A minibinder for a Nocardioides 4'-phosphopantetheinyl transferase

The target was a 4'-phosphopantetheinyl transferase from Nocardioides, and the sequence used may represent one domain of the enzyme.

Target sequence: MSGLRRSADDLLRAATGARRVVRLCPACGSGEHGRPVALGSDAHVSISYAGDLVAVAWSYDGPVGIDVELDIEQGADRQEWTRVEALLKATGEGVRAWPDVTLPDLPSRPIDVPRGYVGTVVGTGVSWRLAGPAAQAGPARP

Starting binder, 82 residues: NILEKLEKLLKLPKNSGTRRLIKQLIEFIKKVKKFPNPTKKKIGLEAIINVVNNLEEFFEPDDKGKVEKLEKELVEMFKEVQ

Modelled complex:
Amino acid sequence: MSGLRRSADDLLRAATGARRVVRLCPACGSGEHGRPVALGSDAHVSISYAGDLVAVAWSYDGPVGIDVELDIEQGADRQEWTRVEALLKATGEGVRAWPDVTLPDLPSRPIDVPRGYVGTVVGTGVSWRLAGPAAQAGPARP
Amino acid sequence: NILEKLEKLLKLPKNSGTRRLIKQLIEFIKKVKKFPNPTKKKIGLEAIINVVNNLEEFFEPDDKGKVEKLEKELVEMFKEVQ
Repeated sequence: MSGLRRSADDLLRAATGARRVVRLCPACGSGEHGRPVALGSDAHVSISYAGDLVAVAWSYDGPVGIDVELDIEQGADRQEWTRVEALLKATGEGVRAWPDVTLPDLPSRPIDVPRGYVGTVVGTGVSWRLAGPAAQAGPARP
Repeated sequence: NILEKLEKLLKLPKNSGTRRLIKQLIEFIKKVKKFPNPTKKKIGLEAIINVVNNLEEFFEPDDKGKVEKLEKELVEMFKEVQ
């Protein structure tokens, strides 16, 4: 966890000019989880972890969300799951009230992730990057 | 009182990331004030103090004293929780 978290924070600092990436869980106050904030930058940011993959996203144009998941069954249902999660992240809401929560009307799109994963990014003017051992897998990726 | 001070601090940082974290902190403090359990309230206040510590460097030099004063007030509140 700390290695992947460090990679995510390093990527966001480099991409956005932020001096620090901090988290505050709205339920418990832990700095180990919760919505990340890029201190020293105007960028909205989002982070997702799955297996050995880290995905980060940022935007200066508004809220952003990103979600990646292991795709054991390689199905459309898993892709749709990442879309829902990324949308909820963009609002700052957790999945606590899902399925009773209304999803925000924000642009979403699938992202190009390593084999065995699926992912979605949400927001306007969004850039994203991958890190971690899975992101460094073979050169055969399209 | 603490909420009022944070609302005033919210207007001072130049970058919106810092302002967004202050907004998150305000919402978290509202929850901590409602905690009936003193142990949970102390844990919440400690988390708030840690966040305030991280904020000071993102304020202009003339405003850092306001953040330091707020931190000291939070530490006193932490000590007084029964």

The site on the target comprised strand residues, including Arg19, Arg20, Val22, Val37, Leu39 and His44, and two loop segments, Arg23 to Ser30 and Gly40 to Ala43. The binder faced it mainly with helices 2 and 3 and the loop preceding helix 2. All structures and outcomes reported here came from a structural model and, however plausible, remain unverified by experiment.

Each candidate carried one or two binder substitutions and was compared with the parent, the best design up to that point.

Candidate 1. E57Q replaced a glutamate in helix 3 that formed a salt bridge with target Arg20. The candidate was predicted to bind worse and was set aside. The model could not place it reliably on the target. Glutamine is close to glutamate in size but neutral, so the negative charge opposite the arginine probably mattered.

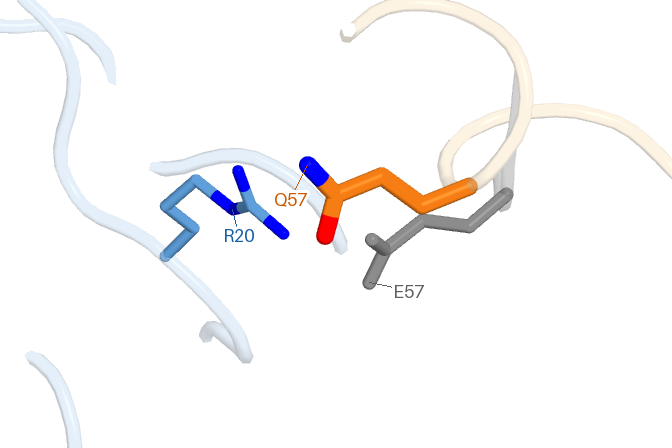
E57Q, superposed on the parent's pose, near target Arg20, with the old side chain in gray, the new one in orange and target residues in blue. Only one of the repeated predictions is pictured each time, with dashes for its possible hydrogen bonds; the description keeps to bonds found in a majority of the models.

Candidate 2. L25I altered a helix 2 leucine that only grazed target Leu24. Predicted binding was essentially unchanged, and the parent was retained. Ile25 made the same marginal contact, suggesting that either aliphatic shape could be accommodated.

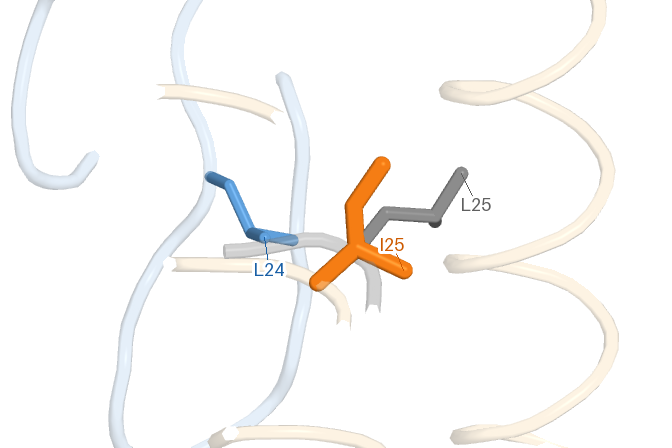
L25I beside target Leu24.

Candidate 3. K14F changed a lysine in the loop before helix 2 that lightly brushed target Asp42. The model predicted worse binding, and the substitution was dropped. No dependable binding arrangement emerged. So faint a contact explained little, although the lysine may have offered a favorable charge near the aspartate, or an exposed aromatic ring may have disturbed the loop.

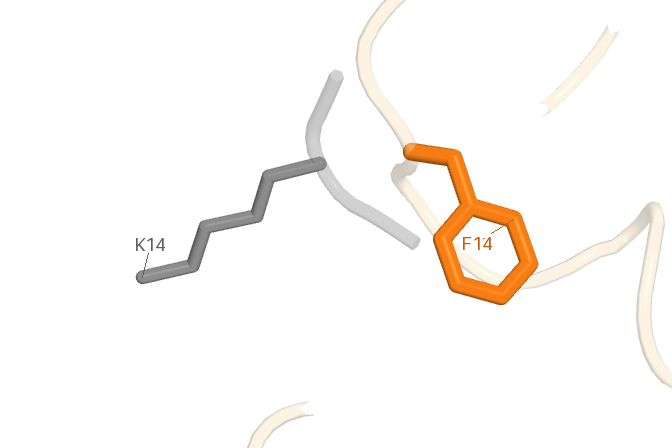
K14F superposed on the parent's pose, with no target residue close enough to be drawn.

Candidate 4. N15Y and G17M were introduced together. Binder Asn15, in the same loop, lay against target Gly40 and hydrogen-bonded to its backbone, while Gly17 in helix 2 made a backbone-to-backbone hydrogen bond with target Ser41. This pair was predicted to bind worse and was not kept. Its position on the target was uncertain. Such close backbone approaches may leave little room for large side chains, but the two effects could not be separated.

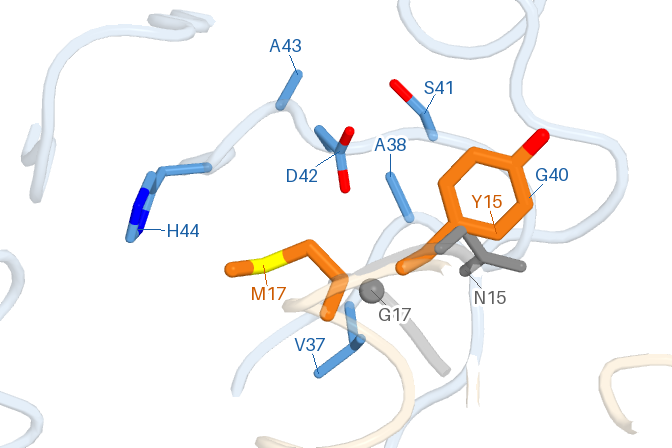
N15Y and G17M near target Gly40, Ser41, Asp42 and their neighbors.

Candidate 5. P61E replaced a proline in helix 4 that had no persistent contact with the target. Predicted to bind better, this candidate became the parent. Glu61 also made no lasting contact, and binder Asn15 lost its hydrogen bond to the backbone of target Gly40, so the contacts did not account for the gain. An indirect effect on helix 4 or on overall charge was possible.

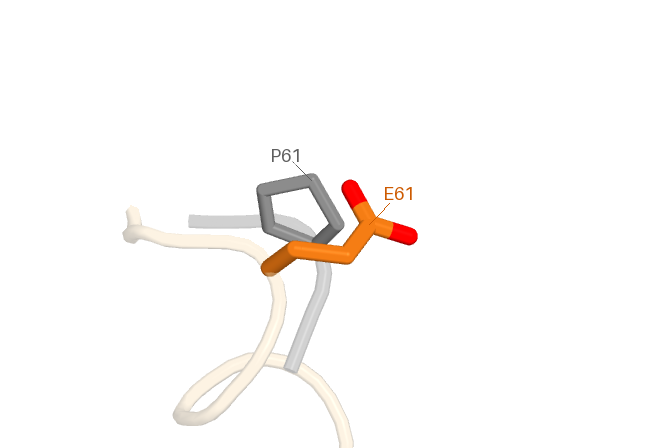
P61E, with no target residue within drawing distance.

Candidate 6. A47H enlarged a helix 3 alanine that rested against target Gly29. Binding was predicted to improve, and the substitution was carried forward. His47 reached both Gly29 and Ser30 of the target. Elsewhere, binder Leu21 gained contact with target Leu24, and binder Phe28 lost contact with target Pro26. The imidazole ring probably covered more of this small-residue loop than a methyl group could.

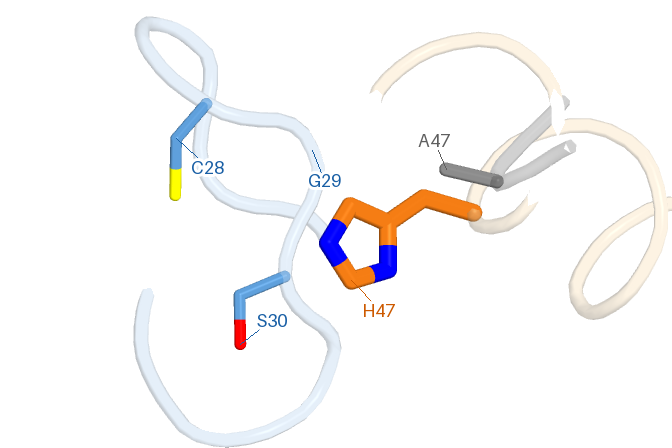
A47H near target Cys28, Gly29 and Ser30.

Candidate 7. F28Y added a hydroxyl to a helix 2 phenylalanine that lay against target Cys28 and Gly29. The candidate was predicted to bind far worse and was discarded. Tyr28 kept those contacts and hydrogen-bonded to the backbone of target Cys28, as did binder His47. Binder Asn15 regained its bond to target Gly40, but binder Leu25 lost contact with target Leu24. The added hydrogen bonds may not have repaid the cost of burying a polar group and shifting the packing.

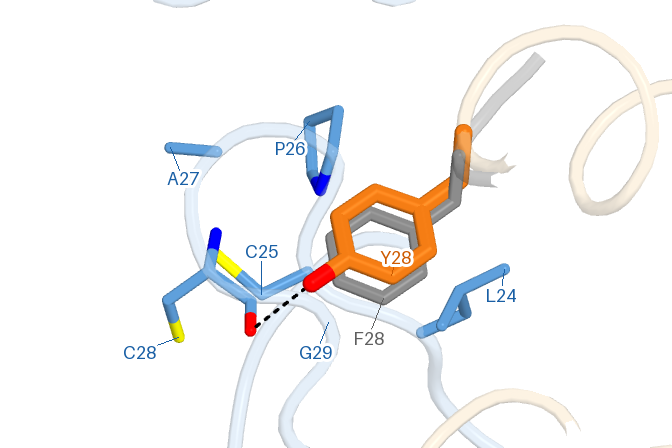
F28Y beside the target loop from Leu24 to Gly29.

Candidate 8. S16Q and T18Y were combined at the start of helix 2. Binder Ser16 hydrogen-bonded with target Asp42, in part through backbone atoms, and Thr18 made glancing contact with target Leu39 and Gly40. Far worse binding was predicted, so the parent stood. The model found no convincing way to dock the candidate. Either larger side chain might have crowded the target loop, but neither was tested alone.

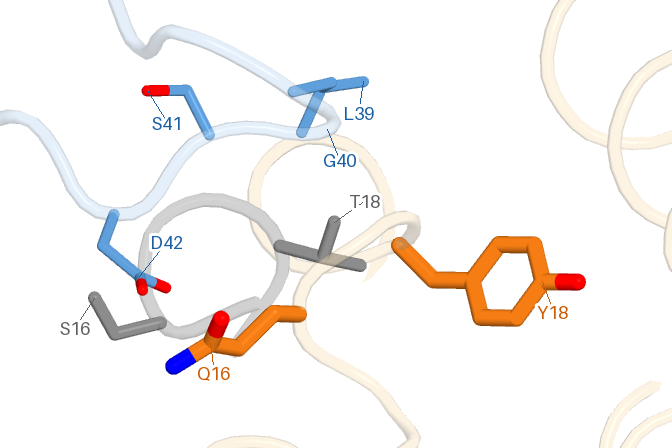
S16Q and T18Y, superposed on the parent's pose, near target Leu39, Gly40, Ser41 and Asp42.

Candidate 9. T18V was paired with F28H. Binder Thr18 lay at the edge of contact with target Leu39 and Gly40, and Phe28 covered target Cys28 and Gly29. The combination was predicted to bind far worse and was not adopted. Val18 settled against Leu39, and His28 kept the contacts of the phenylalanine while hydrogen-bonding to the backbone of both residues. Binder Asn15 and His47 also gained bonds to the target backbone, but binder Ser16 and Gly17 lost theirs to Asp42 and Ser41. A polar ring at position 28 may have been unfavorable, as with tyrosine, although T18V could have contributed.

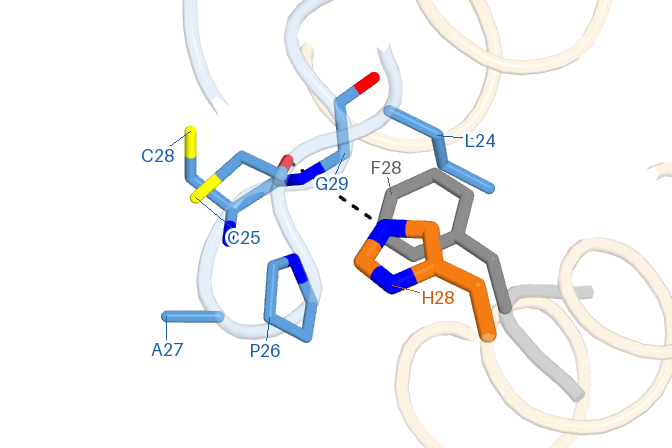
F28H beside target Leu24, Cys25, Pro26, Ala27, Cys28 and Gly29.

Candidate 10. L55F exchanged a helix 3 leucine that touched target Leu39. The candidate was predicted to bind about as well as the parent, which was retained. Phe55 had no consistent target contact, while binder Asn54 gained contact with target Val22 and binder Asn15 bonded to the backbone of target Gly40. The leucine contact was perhaps dispensable, or these gains offset its loss.

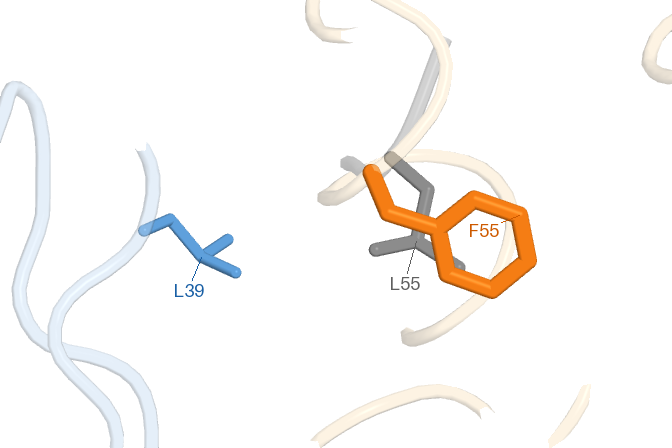
L55F near target Leu39.

Candidate 11. L25R replaced the helix 2 leucine, which in the current parent sat against target Leu24. Predicted binding was far worse, and the substitution was rejected. The modelled complex had no well-defined arrangement. Since isoleucine had been tolerated, the likely problem was a long, charged side chain in a hydrophobic environment.

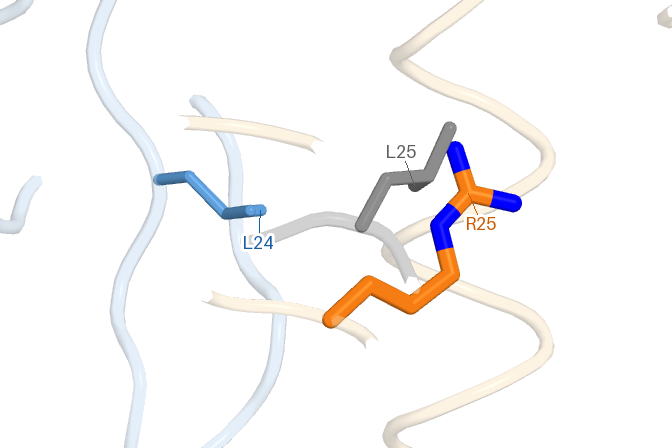
L25R beside target Leu24.

Candidate 12. F58K changed a helix 3 phenylalanine that contacted target Arg19, Arg20, Leu39 and Gly40. This candidate was predicted to bind far worse and was not pursued. It could not be positioned with confidence. Lysine presumably gave up the broad packing surface of the ring while bringing positive charge close to the arginines.

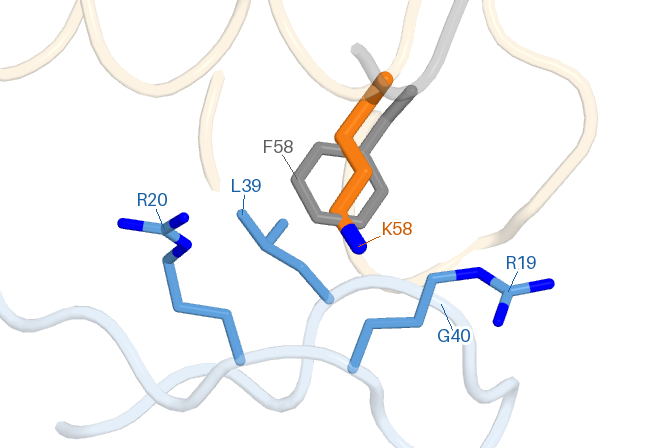
F58K near target Arg19, Arg20, Leu39 and Gly40.

Candidate 13. Q24F and E57K were made together. Binder Gln24 in helix 2 skimmed target Leu24, Arg35 and Val37, and Glu57 now formed salt bridges with target Arg19 and Arg20. The model predicted far worse binding, and neither substitution was kept. No reliable complex was obtained. Repulsion between Lys57 and the arginines would fit the result for E57Q, but the contribution of Phe24 remained unknown.

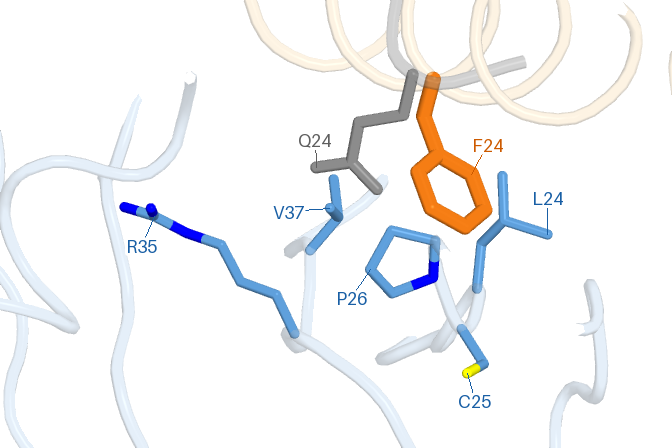
Q24F, superposed on the parent's pose, near target Leu24, Cys25, Pro26, Arg35 and Val37.

Candidate 14. N54T was combined with D62E. Binder Asn54 in helix 3 leaned on target Arg20, whereas Asp62 in helix 4 had no sustained target contact. The candidate was predicted to bind better and became the parent. Thr54 still touched Arg20 and Glu62 remained off the interface, so the contacts offered no explanation. Threonine might have fitted the arginine more closely, or glutamate might have favored the helix, but neither could be credited individually.

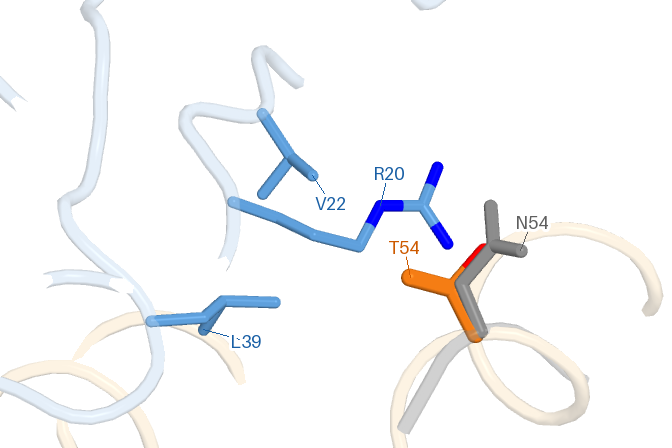
N54T near target Arg20, Val22 and Leu39.

Candidate 15. F28N substituted asparagine for the helix 2 phenylalanine lying over target Cys28 and Gly29. The prediction was for far worse binding, and the parent was kept. Asn28 left those residues, instead touching target Leu24 and hydrogen-bonding to the backbone of target Cys25. Binder His47 and Asn15 gained backbone bonds to target Gly31 and Ser41, respectively. Together with the tyrosine and histidine results, this suggested that position 28 needed a nonpolar surface more than hydrogen bonds.

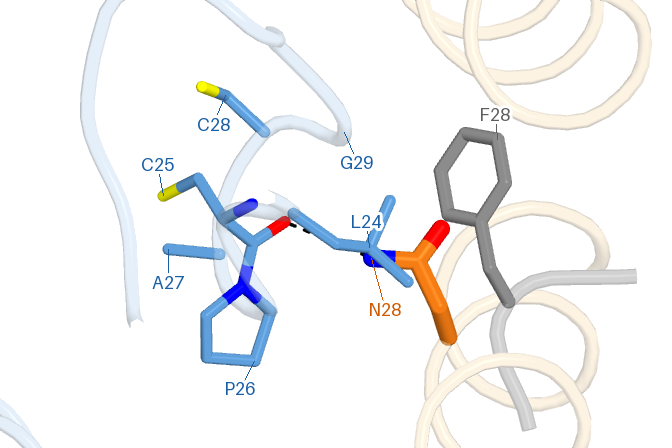
F28N beside the target segment spanning Leu24 to Gly29.

Candidate 16. N15D and L21F were introduced together. In the loop, binder Asn15 touched target Gly40 and Ser41 and hydrogen-bonded to Asp42; in helix 2, Leu21 contacted target Val22, Leu24 and Leu39. This candidate was predicted to bind better, and both substitutions were retained. Asp15 gave up the bond to Asp42 but bonded to the backbone of Gly40 and Ser41. Phe21 kept the contacts of the leucine and extended to target Arg23 and Val37. A carboxylate suits backbone NH groups, and the larger ring probably filled the hydrophobic patch more completely, though their separate contributions were unresolved.

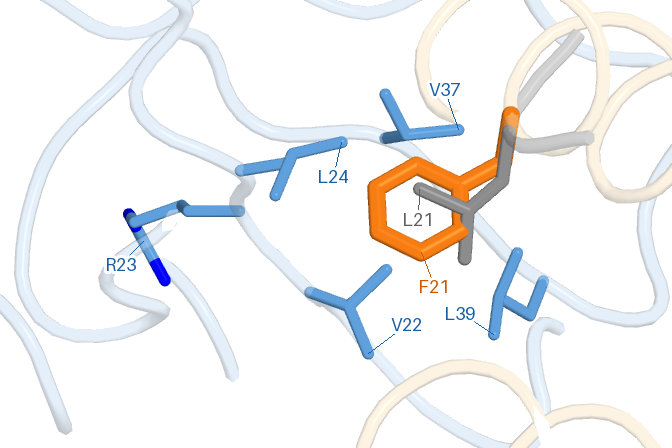
L21F among target Val22, Arg23, Leu24, Val37 and Leu39.

Candidate 16 was the best design overall, carrying N15D, L21F, A47H, N54T, P61E and D62E. It was predicted to bind far better than the starting binder, and its interface was modelled with confidence.

Final binder: NILEKLEKLLKLPKDSGTRRFIKQLIEFIKKVKKFPNPTKKKIGLEHIINVVNTLEEFFEEEDKGKVEKLEKELVEMFKEVQ

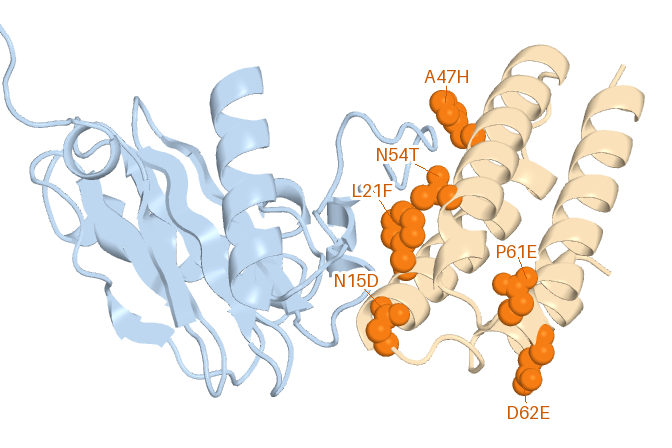
The final complex, with the target in pale blue, the binder in pale orange and side chains that differ from the start as orange spheres.

Overall, the predictions favored a hydrophobic center on binder helix 2: Phe21 over target Val22, Leu24, Val37 and Leu39, an aliphatic residue at position 25 beside Leu24, and Phe28 against the loop containing Cys28 and Gly29. On helix 3 they favored histidine over alanine at position 47, next to target Gly29 and Ser30, and both the acidic Glu57 and the aromatic Phe58 opposite target Arg19 and Arg20. The target loop from Gly40 to Ala43 was held largely through its backbone by binder Asp15, Ser16, Gly17 and Arg20, with the first three small enough to approach closely. Glu61 was favored without touching the target, while Asp15, Phe21, Thr54 and Glu62 were supported only as members of pairs.

The predictions argued against polar side chains at binder position 28, even those that added hydrogen bonds, against positive charge at positions 25 and 58, and against losing the negative charge at position 57. Bulky replacements at positions 14 to 18 were also disfavored, although most were tested only in combination.